Designing a minibinder against RPC10

The target is RPC10, a subunit of DNA-directed RNA polymerase III from Schizosaccharomyces pombe. Its site consists mostly of strands and adjoining loops, and the 65-residue starting binder lays its last strand alongside one of these strands.

Target sequence: MQFCPTCGNHLIVAVDEEGRNAFDCRTCPYHFPISTFLYSRHEFAQKEVDDVLGGEEAFESNQQTEVTCENTKCDNNRAYFFQLQIRSADEPMSTFYRCTKCKFQWREN

Starting binder: GVLIEIYDPNGRPVIRIEMENENDTVELLRVIRDGYRTTYHYLVNGLLIIIVMTDDYYEEFIYPQ

This is the structural model for those sequences.
């Protein structure tokens, strides 16, 4: 995740007037053309053993939906999800799920 | 715009990609799972972004195009 050095907000990806990708800040006039390789590494705050996507409290702010769990040993029908629009608005979104009961994770398209 | 968010175990967004207009594109090319590690390959307006996600940290690789 890239952050604005002026205000600390997350940067967005935009295309500039010359067709180049750039990081822009939505709260200040910061603009950074992406013209070189960028690398970052970020450590998570350590949690207890079961919690990569895993603690129920960590996911409580995520939306839930009705969807059949794809774990064949589970009969649950609710999952946490987040959505990714892989293409423009005329393409289906990809959805990533985590079962609220057994914690099994899967992708839909 | 288009919004991608991936969350850490504490529920904080750690990967946020937001686009300004409807013609902007995101494509998820590949997800590679290797035990405790998941690697995502995204094209964002043709820009290659690779995210390596583990239990303890994530890495972000952004390649200019």
């Amino acid at each position: 995740m890239q952050f604005c050095p002026t205000c600390g907000n997350h940067l967005i990806v935009a295309v500039d007037e010359e067709g180049r990708n750039a990081f822009d800040c939505r709260t200040c006039p910061y603009h950074f053309p992406i013209s070189t390789f960028l690398y970052s590494r970020h450590e998570f705050a350590q949690k207890e053993v079961d919690d990569v996507l895993g603690g129920e409290e960590a996911f409580e702010s995520n939306q839930q939906t009705e969807v059949t769990c794809e774990n064949t040993k589970c009969d649950n029908n609710r999952a946490y999800f987040f959505q990714l629009q892989i293409r423009s608005a005329d393409e289906p979104m990809s959805t990533f799920y985590r079962c609220t009961k057994c914690k099994f994770q899967w992708r839909e398209n | 715009g288009v919004l991608i968010e991936i969350y850490d175990p504490n529920g904080r967004p750690v990967i946020r990609i937001e686009m300004e207009n409807e013609n902007d594109t995101v494509e998820l090319l590949r997800v590679i799972r290797d035990g405790y590690r998941t690697t995502y390959h995204y094209l964002v307006n043709g820009l290659l972004i690779i995210i390596v996600m583990t239990d303890d940290y994530y890495e972000e690789f952004i390649y200019p195009q």

All structures and binding outcomes here are computed predictions, not measurements. Each step edits the binder that is best so far, called the reference.

1. V2R and P9E replace a first-strand valine resting on target Q85 and a loop proline grazing target F44. The predicted outcome is a slight gain in binding, and both edits enter the reference. Neither new residue has a stable partner, though binder Q65 gains a hydrogen bond to target N21. The contacts leave the gain largely unexplained.

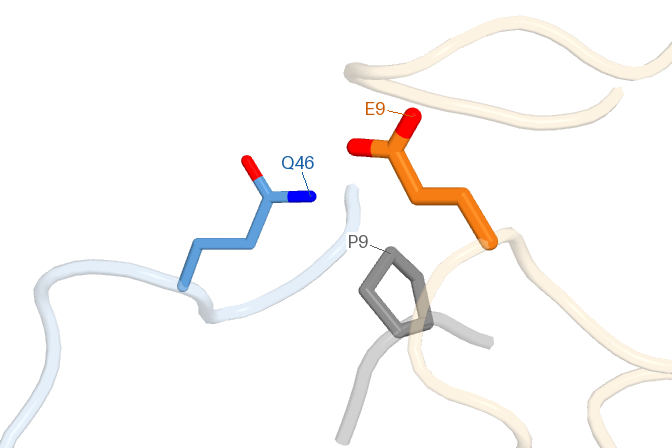
P9E near target Q46, with the old binder overlaid on the new pose, the old side chain gray, the new one orange and the target blue. Only one of the repeated predictions is pictured each time, with dashes for its possible hydrogen bonds; the discussion ignores those that don't recur across predictions.

2. D8K, N21K and E22P alter loop residues with no lasting target contact. With these edits, the binder likely ranks slightly below the reference, which stays. K8 meets target F44 and P22 meets target S61, but the binder shifts and its E18 loses backbone pairing with target V13, possibly offsetting those additions.

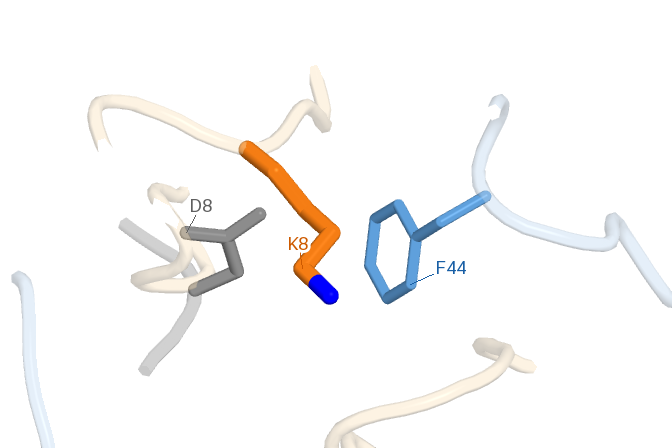
D8K beside target F44.

3. F61R replaces a last-strand ring lying against target F37 and Y39. The predicted effect is neutral, and the edit is dropped. The pose moves, yet arginine touches the same residues, suggesting that its long stem can stand in for the ring.

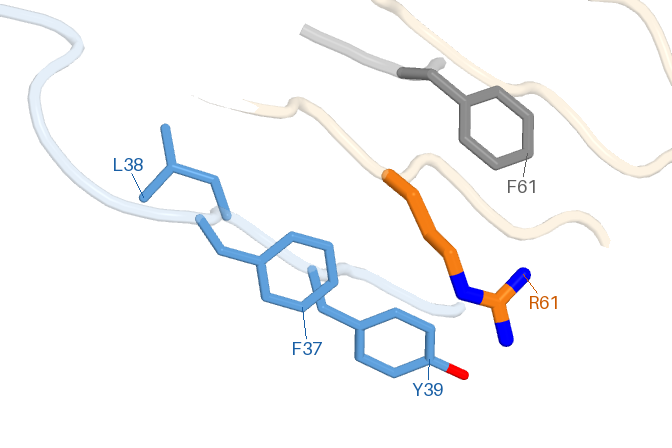
F61R with target F37, L38 and Y39.

4. D56W, Y58L and Y63L act in and beside the last strand. D56 pairs with the backbone of target F44, Y58 pairs with target H42 and leans on H42 and F44, and Y63 touches target F37. The outcome is a predicted loss of binding, so the reference stands. No reliable pose emerges; losing the tyrosine rings may matter, but the edits cannot be separated.

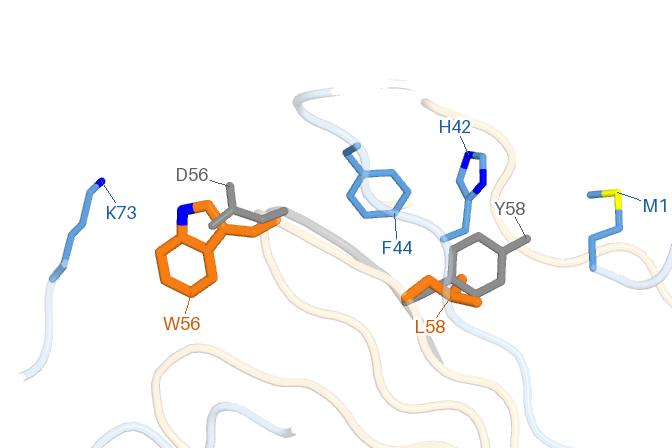
Y58L and D56W with target M1, H42, F44 and K73.

5. I15L, E20Q and F61R come together. I15 grazes target M1, and F61 lies on target F37 and Y39. E20 touches target I12 and A14, pairs with V13 and sits near the acidic D24. With these edits, the binder likely ranks above the reference, and replaces it. In a shifted pose, L15 brushes target H10, Q20 brushes target A14 and V15, and R61 keeps its aromatic neighbors. Binder R2 now forms salt bridges with target E70 and E108. Relief of repulsion near D24 may help, though no edit is isolated.

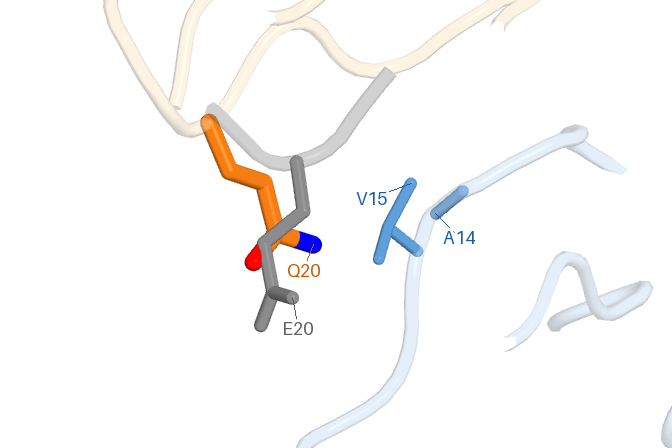
E20Q with target A14 and V15.

6. D8K reverses the charge of a loop residue that has a backbone hydrogen bond to target Q105. The prediction is strongly unfavorable, and the edit is discarded. The binder has no dependable placement. Lysine could in principle make the same bond, so the cause may be charge or loop shape.

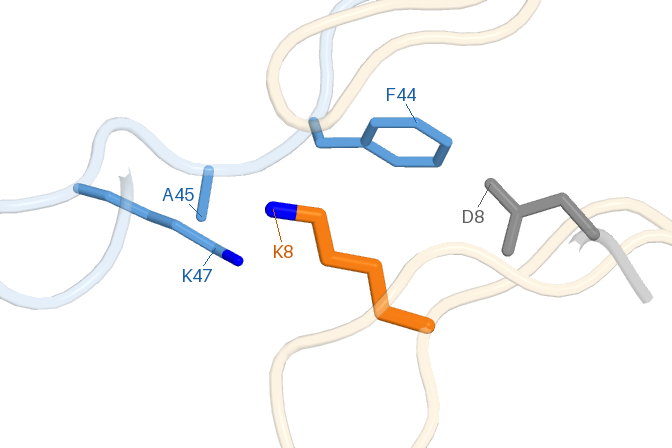
D8K with target F44, A45 and K47.

7. R16E and V44Q change an arginine that lies against target H10 and I12 and pairs with V13, and a valine skimming target V13 and N21. The computed outcome is a large loss of binding, and neither is kept. Q44 settles on target V13, but E16 disengages and the binder moves, breaking its R2 salt bridges. The charge reversal is a plausible but unproven cause.

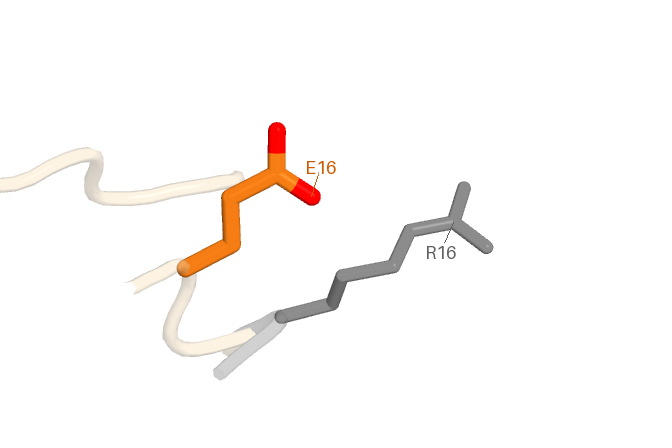
R16E, with no target residue close enough to draw.

8. R2V, Q20E and R61F restore starting residues. R2 bridges to target E70 and E108, Q20 brushes target A14 and V15, and R61 rests on target F37 and Y39. The binder likely ranks far below the reference, which is retained. The pose shifts and F61 keeps the same partners, while V2 has none and E20 again approaches target D24. Lost attraction and renewed repulsion may both contribute.

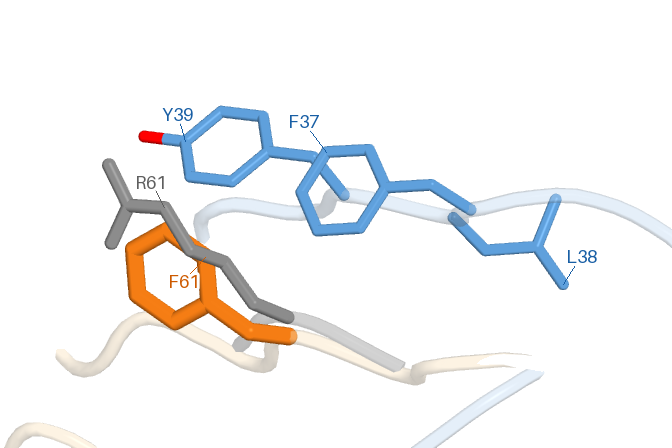
R61F with target F37, L38 and Y39.

9. E5D shortens a first-strand acid that holds target R107 through backbone pairing, packing and a salt bridge, and hydrogen-bonds to target N109. The edit is predicted to be favorable and joins the reference. D5 keeps its hold on R107 but releases N109, while binder Y7 gains contact with target L53. The shorter side chain may seat the strand better, although hydrogen bonds to target H10 and K73 are also lost.

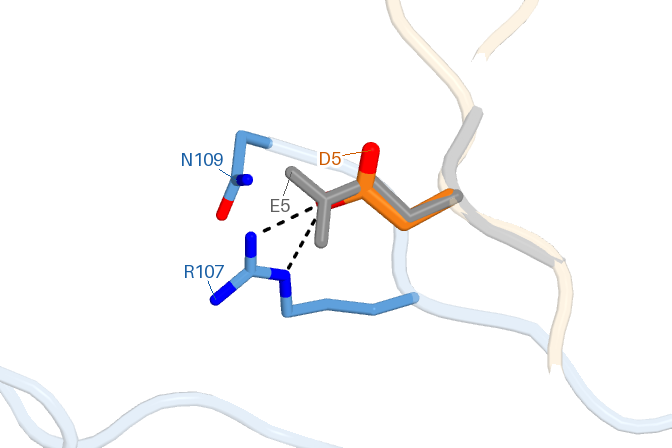
E5D with target R107 and N109.

10. E18V replaces a second-strand glutamate whose backbone pairs with target V13. The modelled outcome is a large loss of binding, so E18 stays. Valine lies against target I12 without that pairing, and the binder's R2 salt bridges disappear. The added hydrophobic surface may encourage a different placement, involving target L84 and I86.

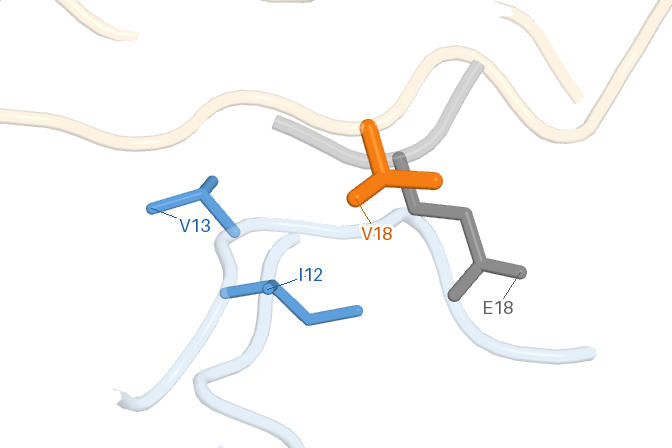
E18V with target I12 and V13.

11. R16Q neutralizes the arginine that contacts target H10, I12 and V13 near the positive R26 and R107. With R16Q, the binder likely ranks far below the reference, and the edit is dropped. Glutamine retains I12 and V13 but loses H10, and the pose shifts. Arginine's reach across H10 seems to be worth more than relief from nearby like charges.

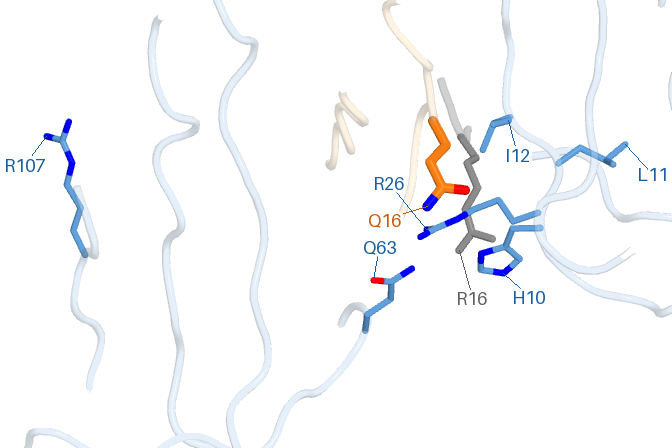
R16Q with target H10, I12, R26 and R107.

12. D5E, N10K and R61I alter the aspartate bound to target R107, a loop residue skimming target V52, G54 and G55, and the arginine on target F37 and Y39. The set is predicted to be unfavorable and is not kept. E5 regains target N109, K10 makes only glancing contact, and I61 keeps the same neighbors. Salt bridges from binder R2 to target E108 and binder E59 to target R41 vanish, which may explain the decline.

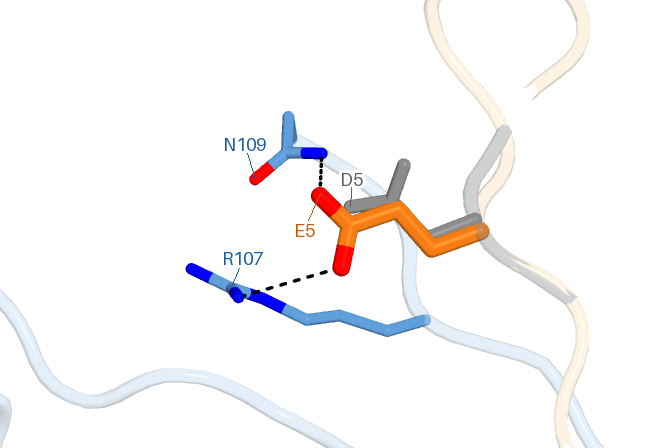
D5E with target R107 and N109.

13. D5R, E18V and R61W change the residues contacting, respectively, target R107, V13, and F37 with Y39. The expected outcome is a large loss of binding, leaving the reference unchanged. No trustworthy pose is available. R5 could repel target R107, but E18V is already very costly alone.

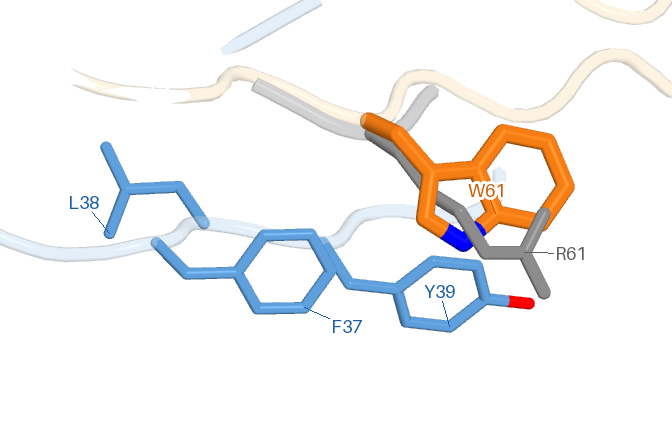
R61W with target F37, L38 and Y39.

14. D8K and R61F replace the aspartate bonded to target Q105 and the arginine on target F37 and Y39. With both, the binder likely ranks far below the reference, and neither is adopted. F61 keeps those partners, K8 moves to target F44, and the binder's first strand loses its links to target E70, E108 and N109. Step 6 makes D8K the likelier cause.

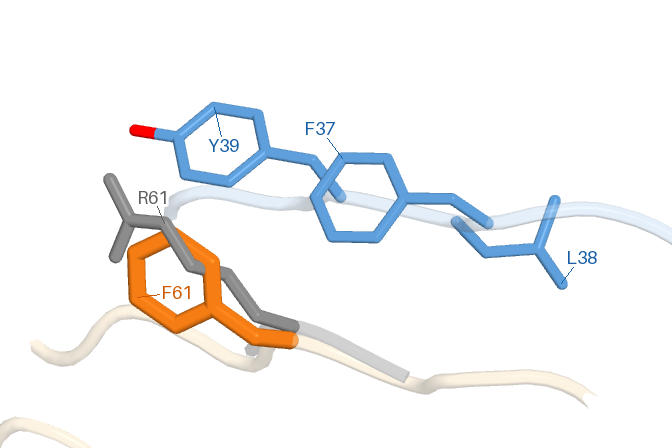
R61F beside target F37, L38 and Y39.

15. P64F replaces a proline near the binder's end, nestled against target S35 and T36. The prediction is strongly unfavorable, so proline stays. The binder cannot be placed with confidence; the spot may need proline's compactness or its rigid backbone.

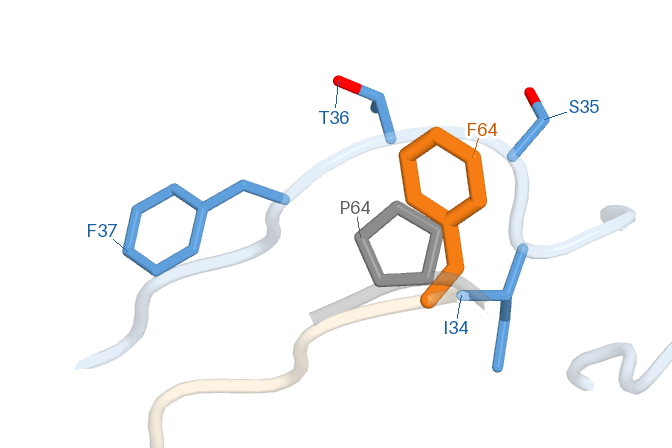
P64F with target I34, S35, T36 and F37.

16. L3R, D5E and T25S change a leucine that touches target I12 and pairs with N109, the aspartate on target R107, and a threonine on target T72. The outcome is a predicted loss of binding, and the reference holds. E5 and S25 keep their partners. R3 still touches I12 but loses the N109 pairing and sits near target R26, so repulsion may add to the cost of undoing step 9.

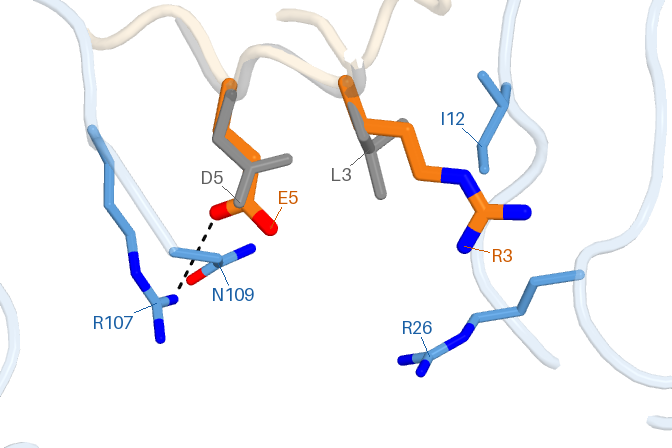
D5E and L3R with target I12, R26, R107 and N109.

17. T25S, L28Y and D55Y are applied together. T25 touches target T72, L28 rests on target F104 with a backbone hydrogen bond to N71, and D55 grazes target F44 and V49. The binder likely ranks far below the reference, and the edits are dropped. Y55 engages target K47, but S25 and Y28 lose contact as the pose changes. Tyrosine may be too bulky beside target F104, though it is not tested alone.

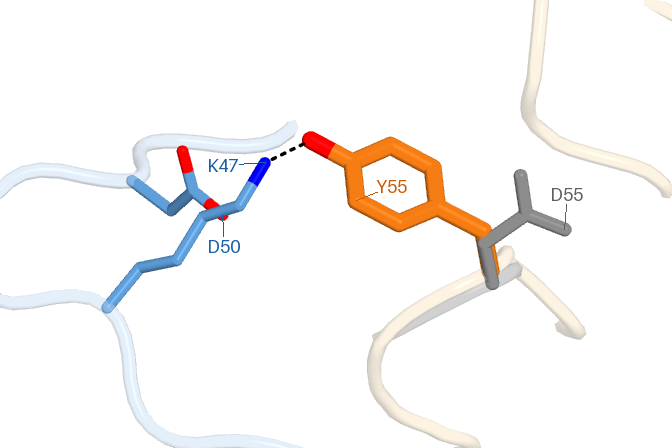
D55Y with target K47 and D50.

18. R16D, Y57Q and E60M replace the arginine on target H10, I12 and V13, a tyrosine on target R41 and E43, and a glutamate hydrogen-bonded to target M1, Q2 and S40. The set is predicted to be strongly unfavorable and is discarded. D16 trades packing against target H10 for a hydrogen bond, Q57 keeps its neighbors, and M60 retains only backbone pairing with target S40. The pose shifts, perhaps because both arginine's reach and glutamate's polar contacts are gone.

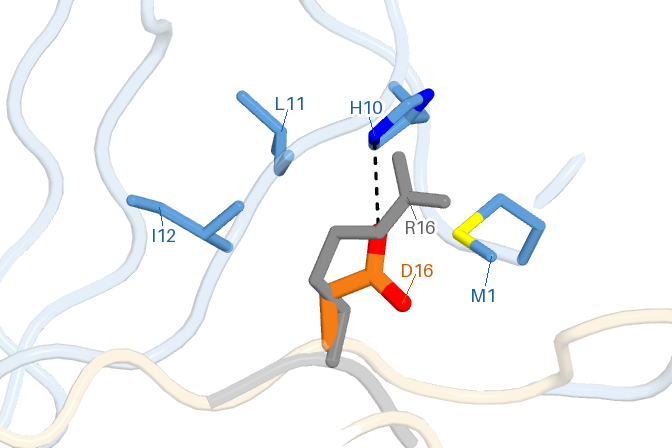
R16D with target M1, H10, L11 and I12.

The best design comes from step 9 and carries V2R, E5D, P9E, I15L, E20Q and F61R. It ranks far above the start in predicted binding, with moderate confidence in the modelled interface.

Final binder: GRLIDIYDENGRPVLRIEMQNENDTVELLRVIRDGYRTTYHYLVNGLLIIIVMTDDYYEERIYPQ

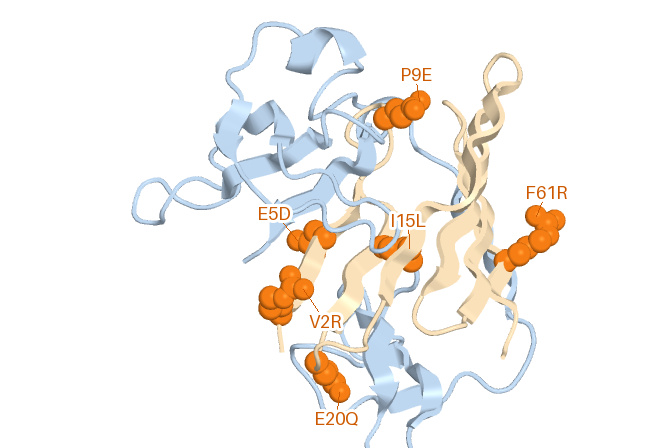
The final complex, with the target pale blue, the binder pale orange and side chains that differ from the start as orange spheres.

The predictions favor a binder that pairs backbones with several target segments: its first strand with target Q105 to N109, its second with V13, and its last strand and preceding loop with L38 to F44. On the first strand, they favor arginine at 2 facing target E70 and E108, leucine at 3 against target I12, and a short acid at 5 against target R107. Elsewhere on the binder, single edits support keeping D8, the long R16, E18 and the compact P64. Grouped edits more tentatively support a neutral residue at 20, along with L28, E60 and the last-strand tyrosines. Binder position 61 accepts either phenylalanine or arginine when tested alone.

The substitutions to avoid are lysine at 8, glutamine or an acid at 16, valine at 18 and a bulky ring at 64, and probably positive charge at 3 or 5. New local contacts do not appear to compensate when the binder slips from the pose that lets its R2 reach the target's acidic residues.